# Side-chain preferences of a nanobody against a HicA family toxin

The target was a type II toxin-antitoxin system HicA family toxin from Euryarchaeota, possibly a single domain of it: MKIRKIRSALNSKGFERTEGSKHEIYSMRVDGRVAVSTVLSRGSSRRETGKKLISKMAKQLQMSNQQFIDYIDCAYTFEEYYHFIKENYVHE

The starting binder was a nanobody (VHH), numbered sequentially along its chain rather than by an antibody scheme: QVQLQESGGGLVQAGGSLRLSCAVSGIFGEIDFIYWYRQAPGKQRELVAIIVGSEITFYADSAKGRFTISRDNTKNTVYLQMDNLKPEDTAVYYCNAPLGLRSYWGQGTQVTVSS

Structure prediction before any mutation:
């Protein structure tokens, strides 16, 4: 899976991007507060991502590895994911 | 259980510096993201800085070039070094640590910057 595809999906499906010098953070807000975030290294959009990065990003987003792949491929919808986050997010 | 406690706030003249600390008790090694927020009187809470792991950092535009977030795993503490402070930086500063779908907050530390 190419990093460009991941970046494109996150930018179009409910995440806000914040840029650092070497990394980007993608955050989804619920009720004005960041509920989940994930991090990508800045770099070539044509690079392939490894299994370790997919697993790390999925864990950060409270997804299975397959749900993450499906989110990028638009089989797991923004509406389904946002509903899951909103119903399960606990502010302590 | 995870508990966060901020310290290091106080009164400082404009142009001065403060270092805030966020001491984490409980499962520090499992916390990946740590955030600093601030809230000025009559305003909404705003994000100031993020640290991810040990070295990946992000800053709001208002903090860039003046604030530095860092993490000391030997002391289970995250720091916010604030330099060149301005009256606009006056706020209660909070640290925040999401773990899973739970979000833990400290009780805040007051920073007041006089002109």

The site spanned the target's strand residues around I25 and S37, helical residues including Q60 and F84, and the C-terminal tail from Y89 to E92. All three binder CDRs reached it. Every structure and binding effect described here was computed, and none was measured. Each design added one swap to the current lead and was compared with it.

## The target's strands and tail

The first swap, P98L in CDR3, was predicted to improve binding. Proline had made no lasting contact, whereas leucine grazed target residues V34, A35, V36 and S37. A longer hydrophobic side chain plausibly suited this largely nonpolar stretch, and the design became the current lead.

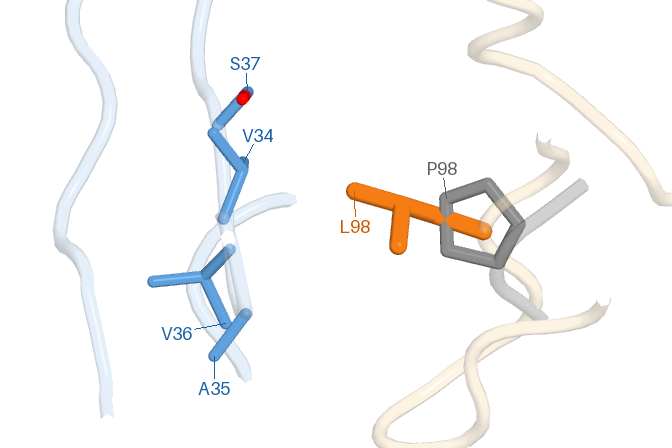
P98L beside target V34, A35, V36 and S37, with the old side chain gray, the new one orange and target residues blue. The close-ups each come from a single predicted structure, whose polar contacts are dashed; only those that persist from model to model count as bonds in the text.

Y35T, in CDR1, was predicted to impair binding severely. The tyrosine had hydrogen-bonded to target S37, and with threonine the complex could not be modelled reliably. Threonine also carries a hydroxyl, but probably held it too close to the backbone.

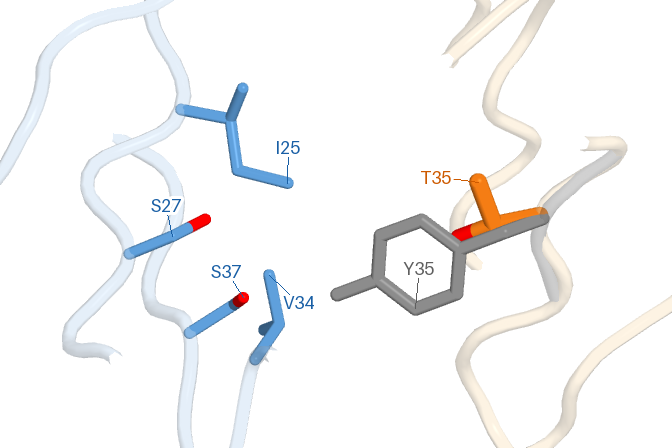
Y35T laid onto the earlier pose, with target I25, S27, V34 and S37.

A large predicted impairment also followed S103R in CDR3. Serine had nestled against target Y89 and hydrogen-bonded to it, while its backbone paired with V90 and E92. The variant had no dependable pose, perhaps because arginine was too bulky for this close approach.

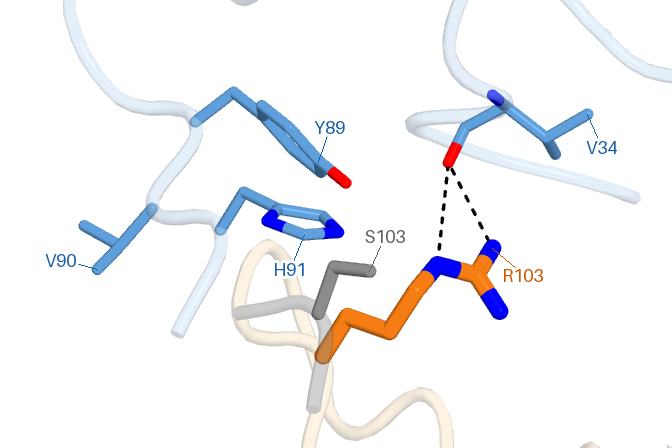
S103R with target V34, Y89, V90 and H91.

Y35N was predicted to impair binding sharply, and its placement was uncertain. Asparagine can form hydrogen bonds, but like threonine it is short, suggesting that the link to target S37 depended on tyrosine's reach or ring.

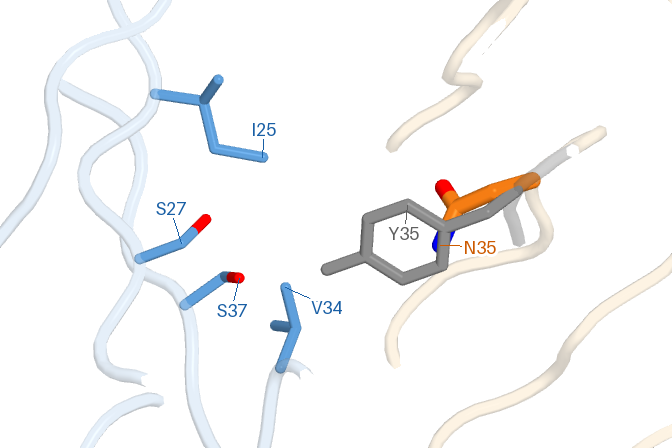
Y35N laid onto the earlier pose, with target I25, S27, V34 and S37.

In CDR2, I50Y was predicted to impair binding greatly. Isoleucine had made a compact hydrophobic contact with target I25. No convincing arrangement emerged with tyrosine, whose large, polar-tipped ring may have fitted that spot poorly.

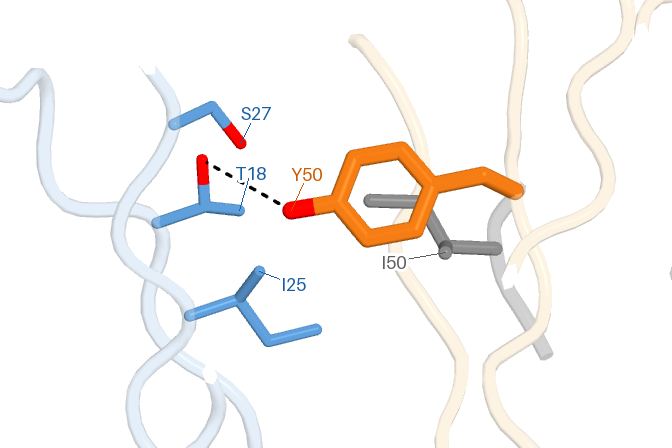
I50Y with target T18, I25 and S27.

## Around target Q60, Q62 and I25

G100L in CDR3 left predicted binding essentially unchanged. Glycine had brushed target A35 and Q62, and leucine brushed only Q62. The added bulk apparently found little to grip, and the swap was not kept.

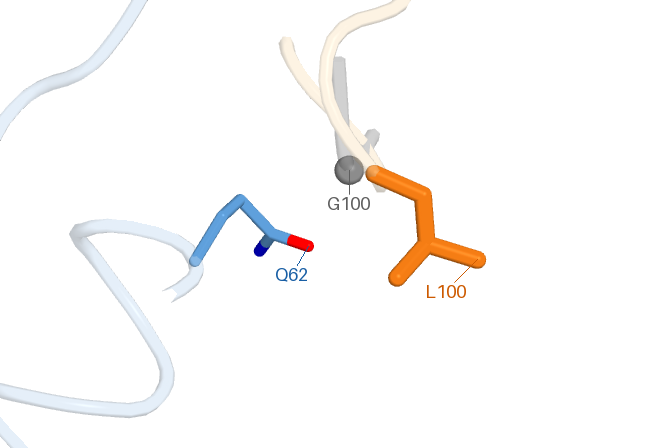
G100L with target Q62.

F33L, in CDR1, was predicted to impair binding. Phenylalanine had lain across target I25, S37, T38, V39 and Q60, whereas leucine retained only S37. The binder's R45 no longer sat near the like-charged target R33, but any relief seemed outweighed by losing the ring's broad coverage.

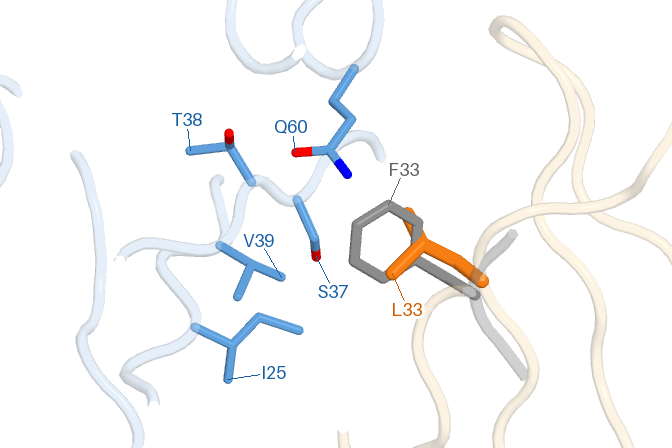
F33L with target I25, S37, T38, V39 and Q60.

Next door, D32A made little difference to predicted binding and was not adopted. Alanine gave up the hydrogen bond to target Q60, while binder L98 settled against target V36. Either that bond was worth little or the two changes offset each other.

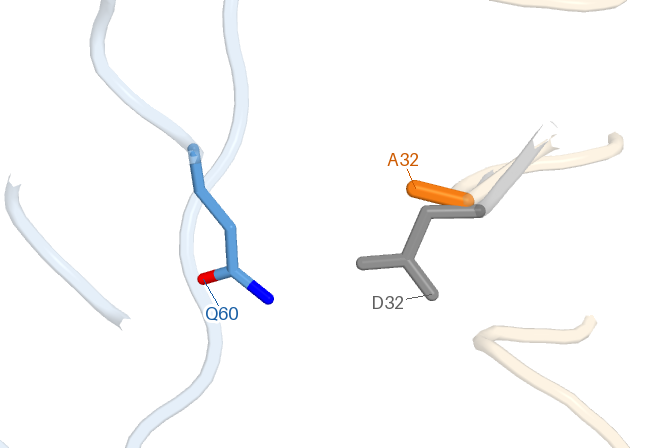
D32A with target Q60.

L101Q in CDR3 was predicted to impair binding drastically. Leucine had rested among target Q62, F84, I85 and N88, with a backbone hydrogen bond to V90. Glutamine yielded no trustworthy pose, consistent with the cost of burying a polar amide against phenylalanine and isoleucine.

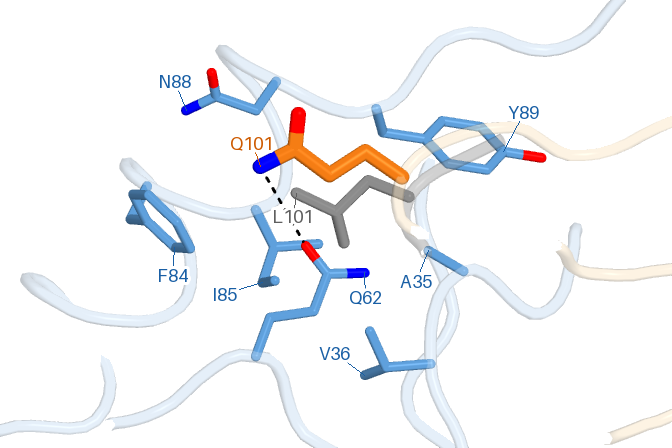
L101Q with target A35, V36, Q62, F84, I85, N88 and Y89.

For I50K, too, the predicted impairment was large, and the binder could not be placed with confidence. A charge was probably a poor partner for target I25. Together with the tyrosine result, this pointed to a compact, nonpolar residue at binder position 50.

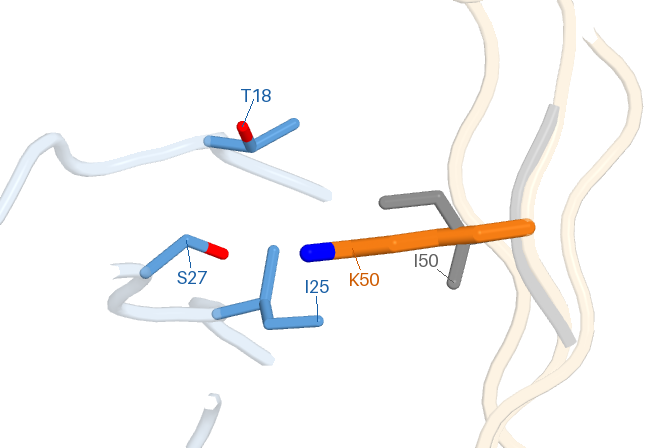
I50K laid onto the earlier pose, with target T18, I25 and S27.

L101Y was predicted to impair binding, though less than glutamine had. Tyrosine kept all of leucine's contacts, including the backbone bond to target V90, and binder W105 gained contact with target R33. The contacts did not explain the decline, although the ring may have fitted less comfortably.

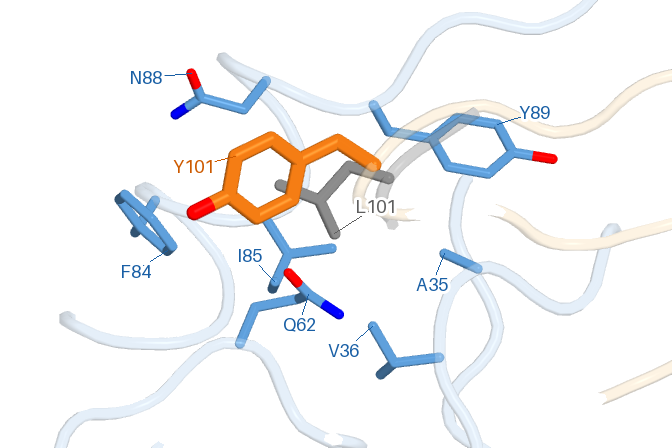
L101Y with target A35, V36, Q62, F84, I85, N88 and Y89.

With F33E, binding was predicted to be heavily impaired, and no reliable complex was obtained. The swap put a carboxylate where a ring had covered target I25, V39 and their neighbours, presumably sacrificing hydrophobic contact and making burial costly.

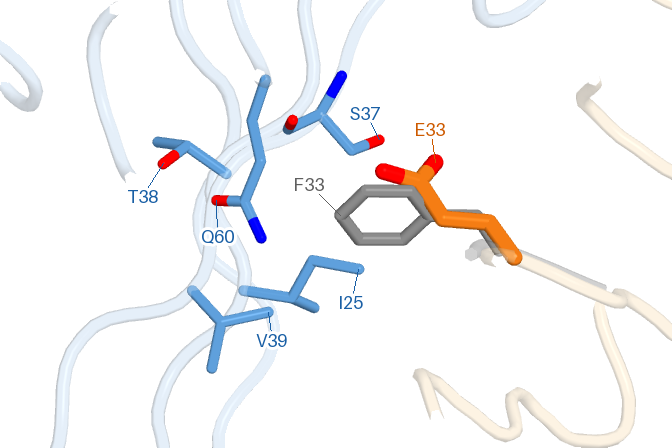
F33E laid onto the earlier pose, with target I25, S37, T38, V39 and Q60.

D32E was predicted to improve binding. Glutamate preserved the hydrogen bond to target Q60 and also lay against that residue, although binder F33 lost touch with target T38. Since alanine had been neutral, the benefit probably came from the longer side chain's fit more than from charge. This design, carrying P98L and D32E, became the current lead.

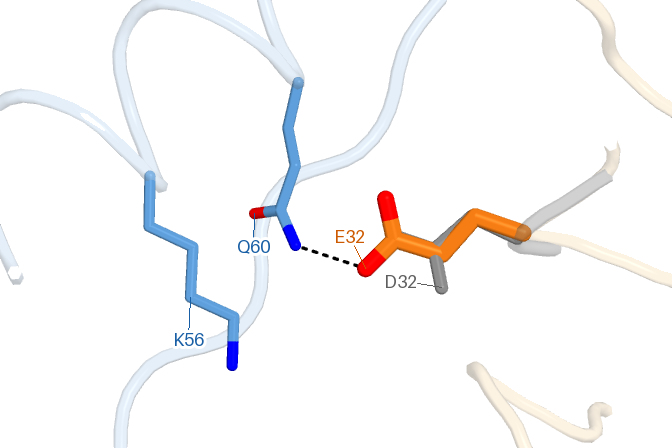
D32E with target K56 and Q60.

## The CDR2 edge and the CDR1 ring

F58V in CDR2 was also predicted to improve binding. Valine kept contact with target T18, G20 and I25 but relinquished E19, H23 and E24. Elsewhere, binder F33 exchanged target I25 for T38, binder L98 closed onto target V36, and binder V52 left target V39. The smaller residue may have let the nanobody seat differently, though the contacts alone did not account for the gain. F58V joined the two earlier swaps in the current lead.

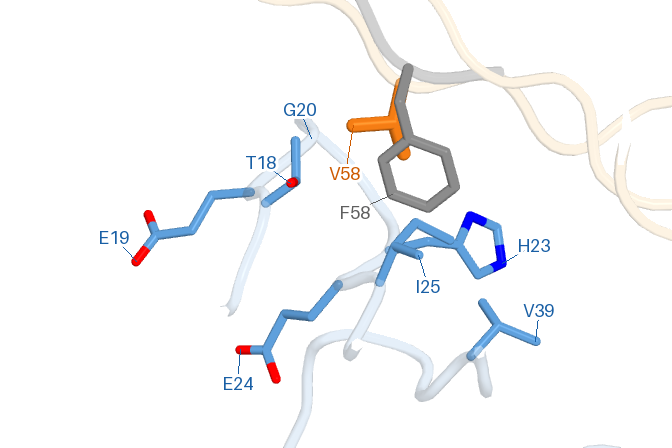
F58V with target T18, E19, G20, H23, E24, I25 and V39.

S103F in CDR3 was predicted to impair binding severely. Phenylalanine kept the backbone pairing with target V90 and E92 and touched R33, Y89 and H91. However, serine's hydrogen bond to Y89 disappeared, as did that between binder W105 and target H91. As with arginine, a large residue seemed unable to replace the small hydroxyl-bearing one.

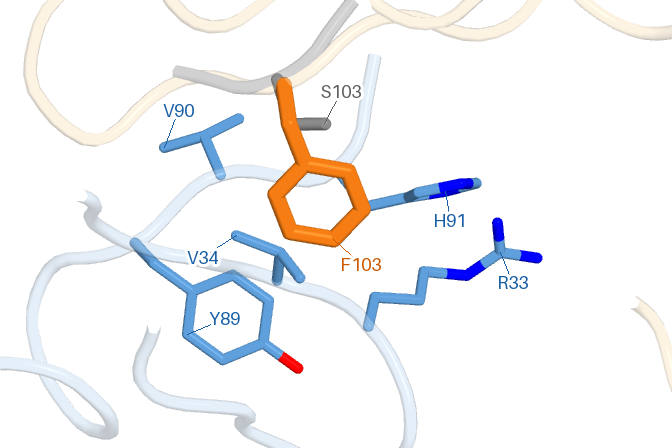
S103F with target R33, V34, Y89, V90 and H91.

Tried again on the current lead, F33L was predicted to impair binding, this time by a wide margin. Of the ring's contacts with target S37, T38 and Q60, only S37 survived. Binder S103 also lost its hydrogen bond to target Y89, suggesting that the disturbance spread beyond CDR1.

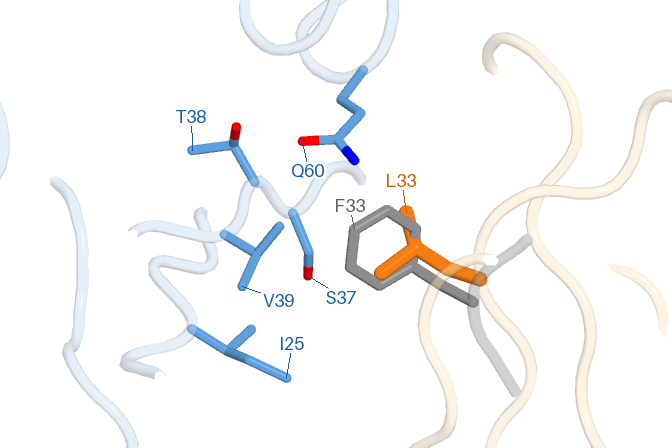
F33L with target I25, S37, T38, V39 and Q60.

## CDR3 between the tail and the strand

L101W was predicted to impair binding. Tryptophan retained target Q62, F84, N88 and the backbone bond to V90, and added I85 and Y89, while binder R102 gained packing against target E92. Wider contact brought no benefit, so leucine's size and shape probably suited this recess better than either aromatic residue tried.

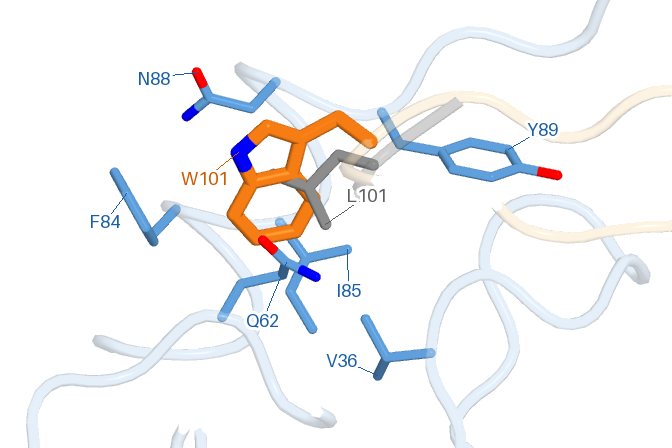
L101W with target V36, Q62, F84, I85, N88 and Y89.

Predicted binding was impaired by Y104E as well. Tyrosine had leaned on target E92, which glutamate hardly reached, possibly because the two negative charges repelled. Binder S103 picked up contact with target H91, but binder W105 lost both its hydrogen bond and its packing there.

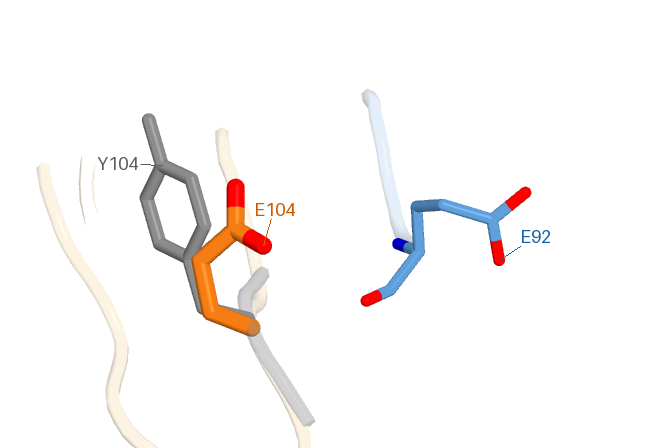
Y104E with target E92.

L98D was predicted to impair binding greatly. Leucine had sat against target V36, whereas aspartate only skimmed V34 through S37. Binder F33 regained target I25, and binder L101 gained packing on target V36 and a backbone bond to A35, but binder S103 lost its bond to target Y89. A charge beside this nonpolar stretch was the likely liability.

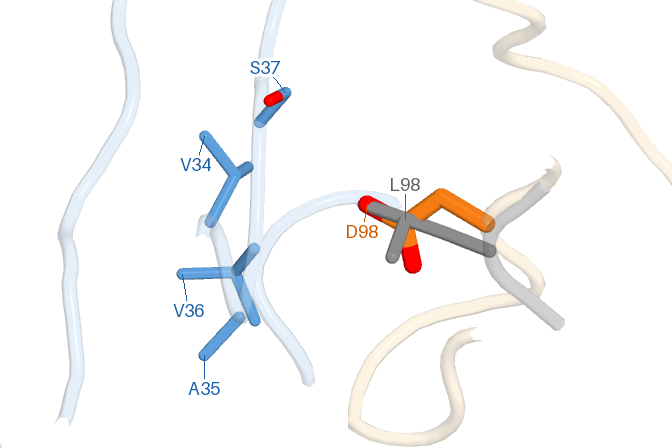
L98D with target V34, A35, V36 and S37.

## What the target asks of a binder

The best design overall carried D32E, F58V and P98L. It was predicted to bind far better than the starting nanobody, with moderate confidence in the modelled interface.

Its sequence was: QVQLQESGGGLVQAGGSLRLSCAVSGIFGEIEFIYWYRQAPGKQRELVAIIVGSEITVYADSAKGRFTISRDNTKNTVYLQMDNLKPEDTAVYYCNALLGLRSYWGQGTQVTVSS

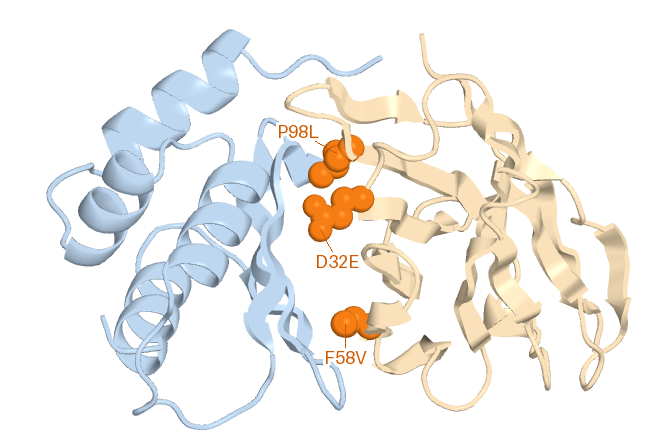
The final complex, with the target pale blue, the binder pale orange and the side chains changed from the start as orange spheres.

At the target's tail, the predictions favored a CDR3 that paired its backbone with V90 and E92. The preferred binder residues were leucine at 101 against target F84, a small serine at 103 bonding to target Y89, and tyrosine at 104 beside target E92. Binder R102 formed a salt bridge with target E92 and binder W105 bonded to target H91, though neither was varied.

Along the target's strands, the predictions favored binder F33 and Y35 around target S37, aliphatic I50 and V58 against target I25, and L98 against target V36. At binder position 32, glutamate gave the best predicted fit to target Q60, while enlarging position 100 offered nothing.

The changes they disfavored were charges at binder positions 33, 50, 98 and 104, smaller replacements for the rings at 33 and 35, a polar amide at 101, and extra bulk at 50, 101 or 103. Fit appeared to matter more than the extent of contact.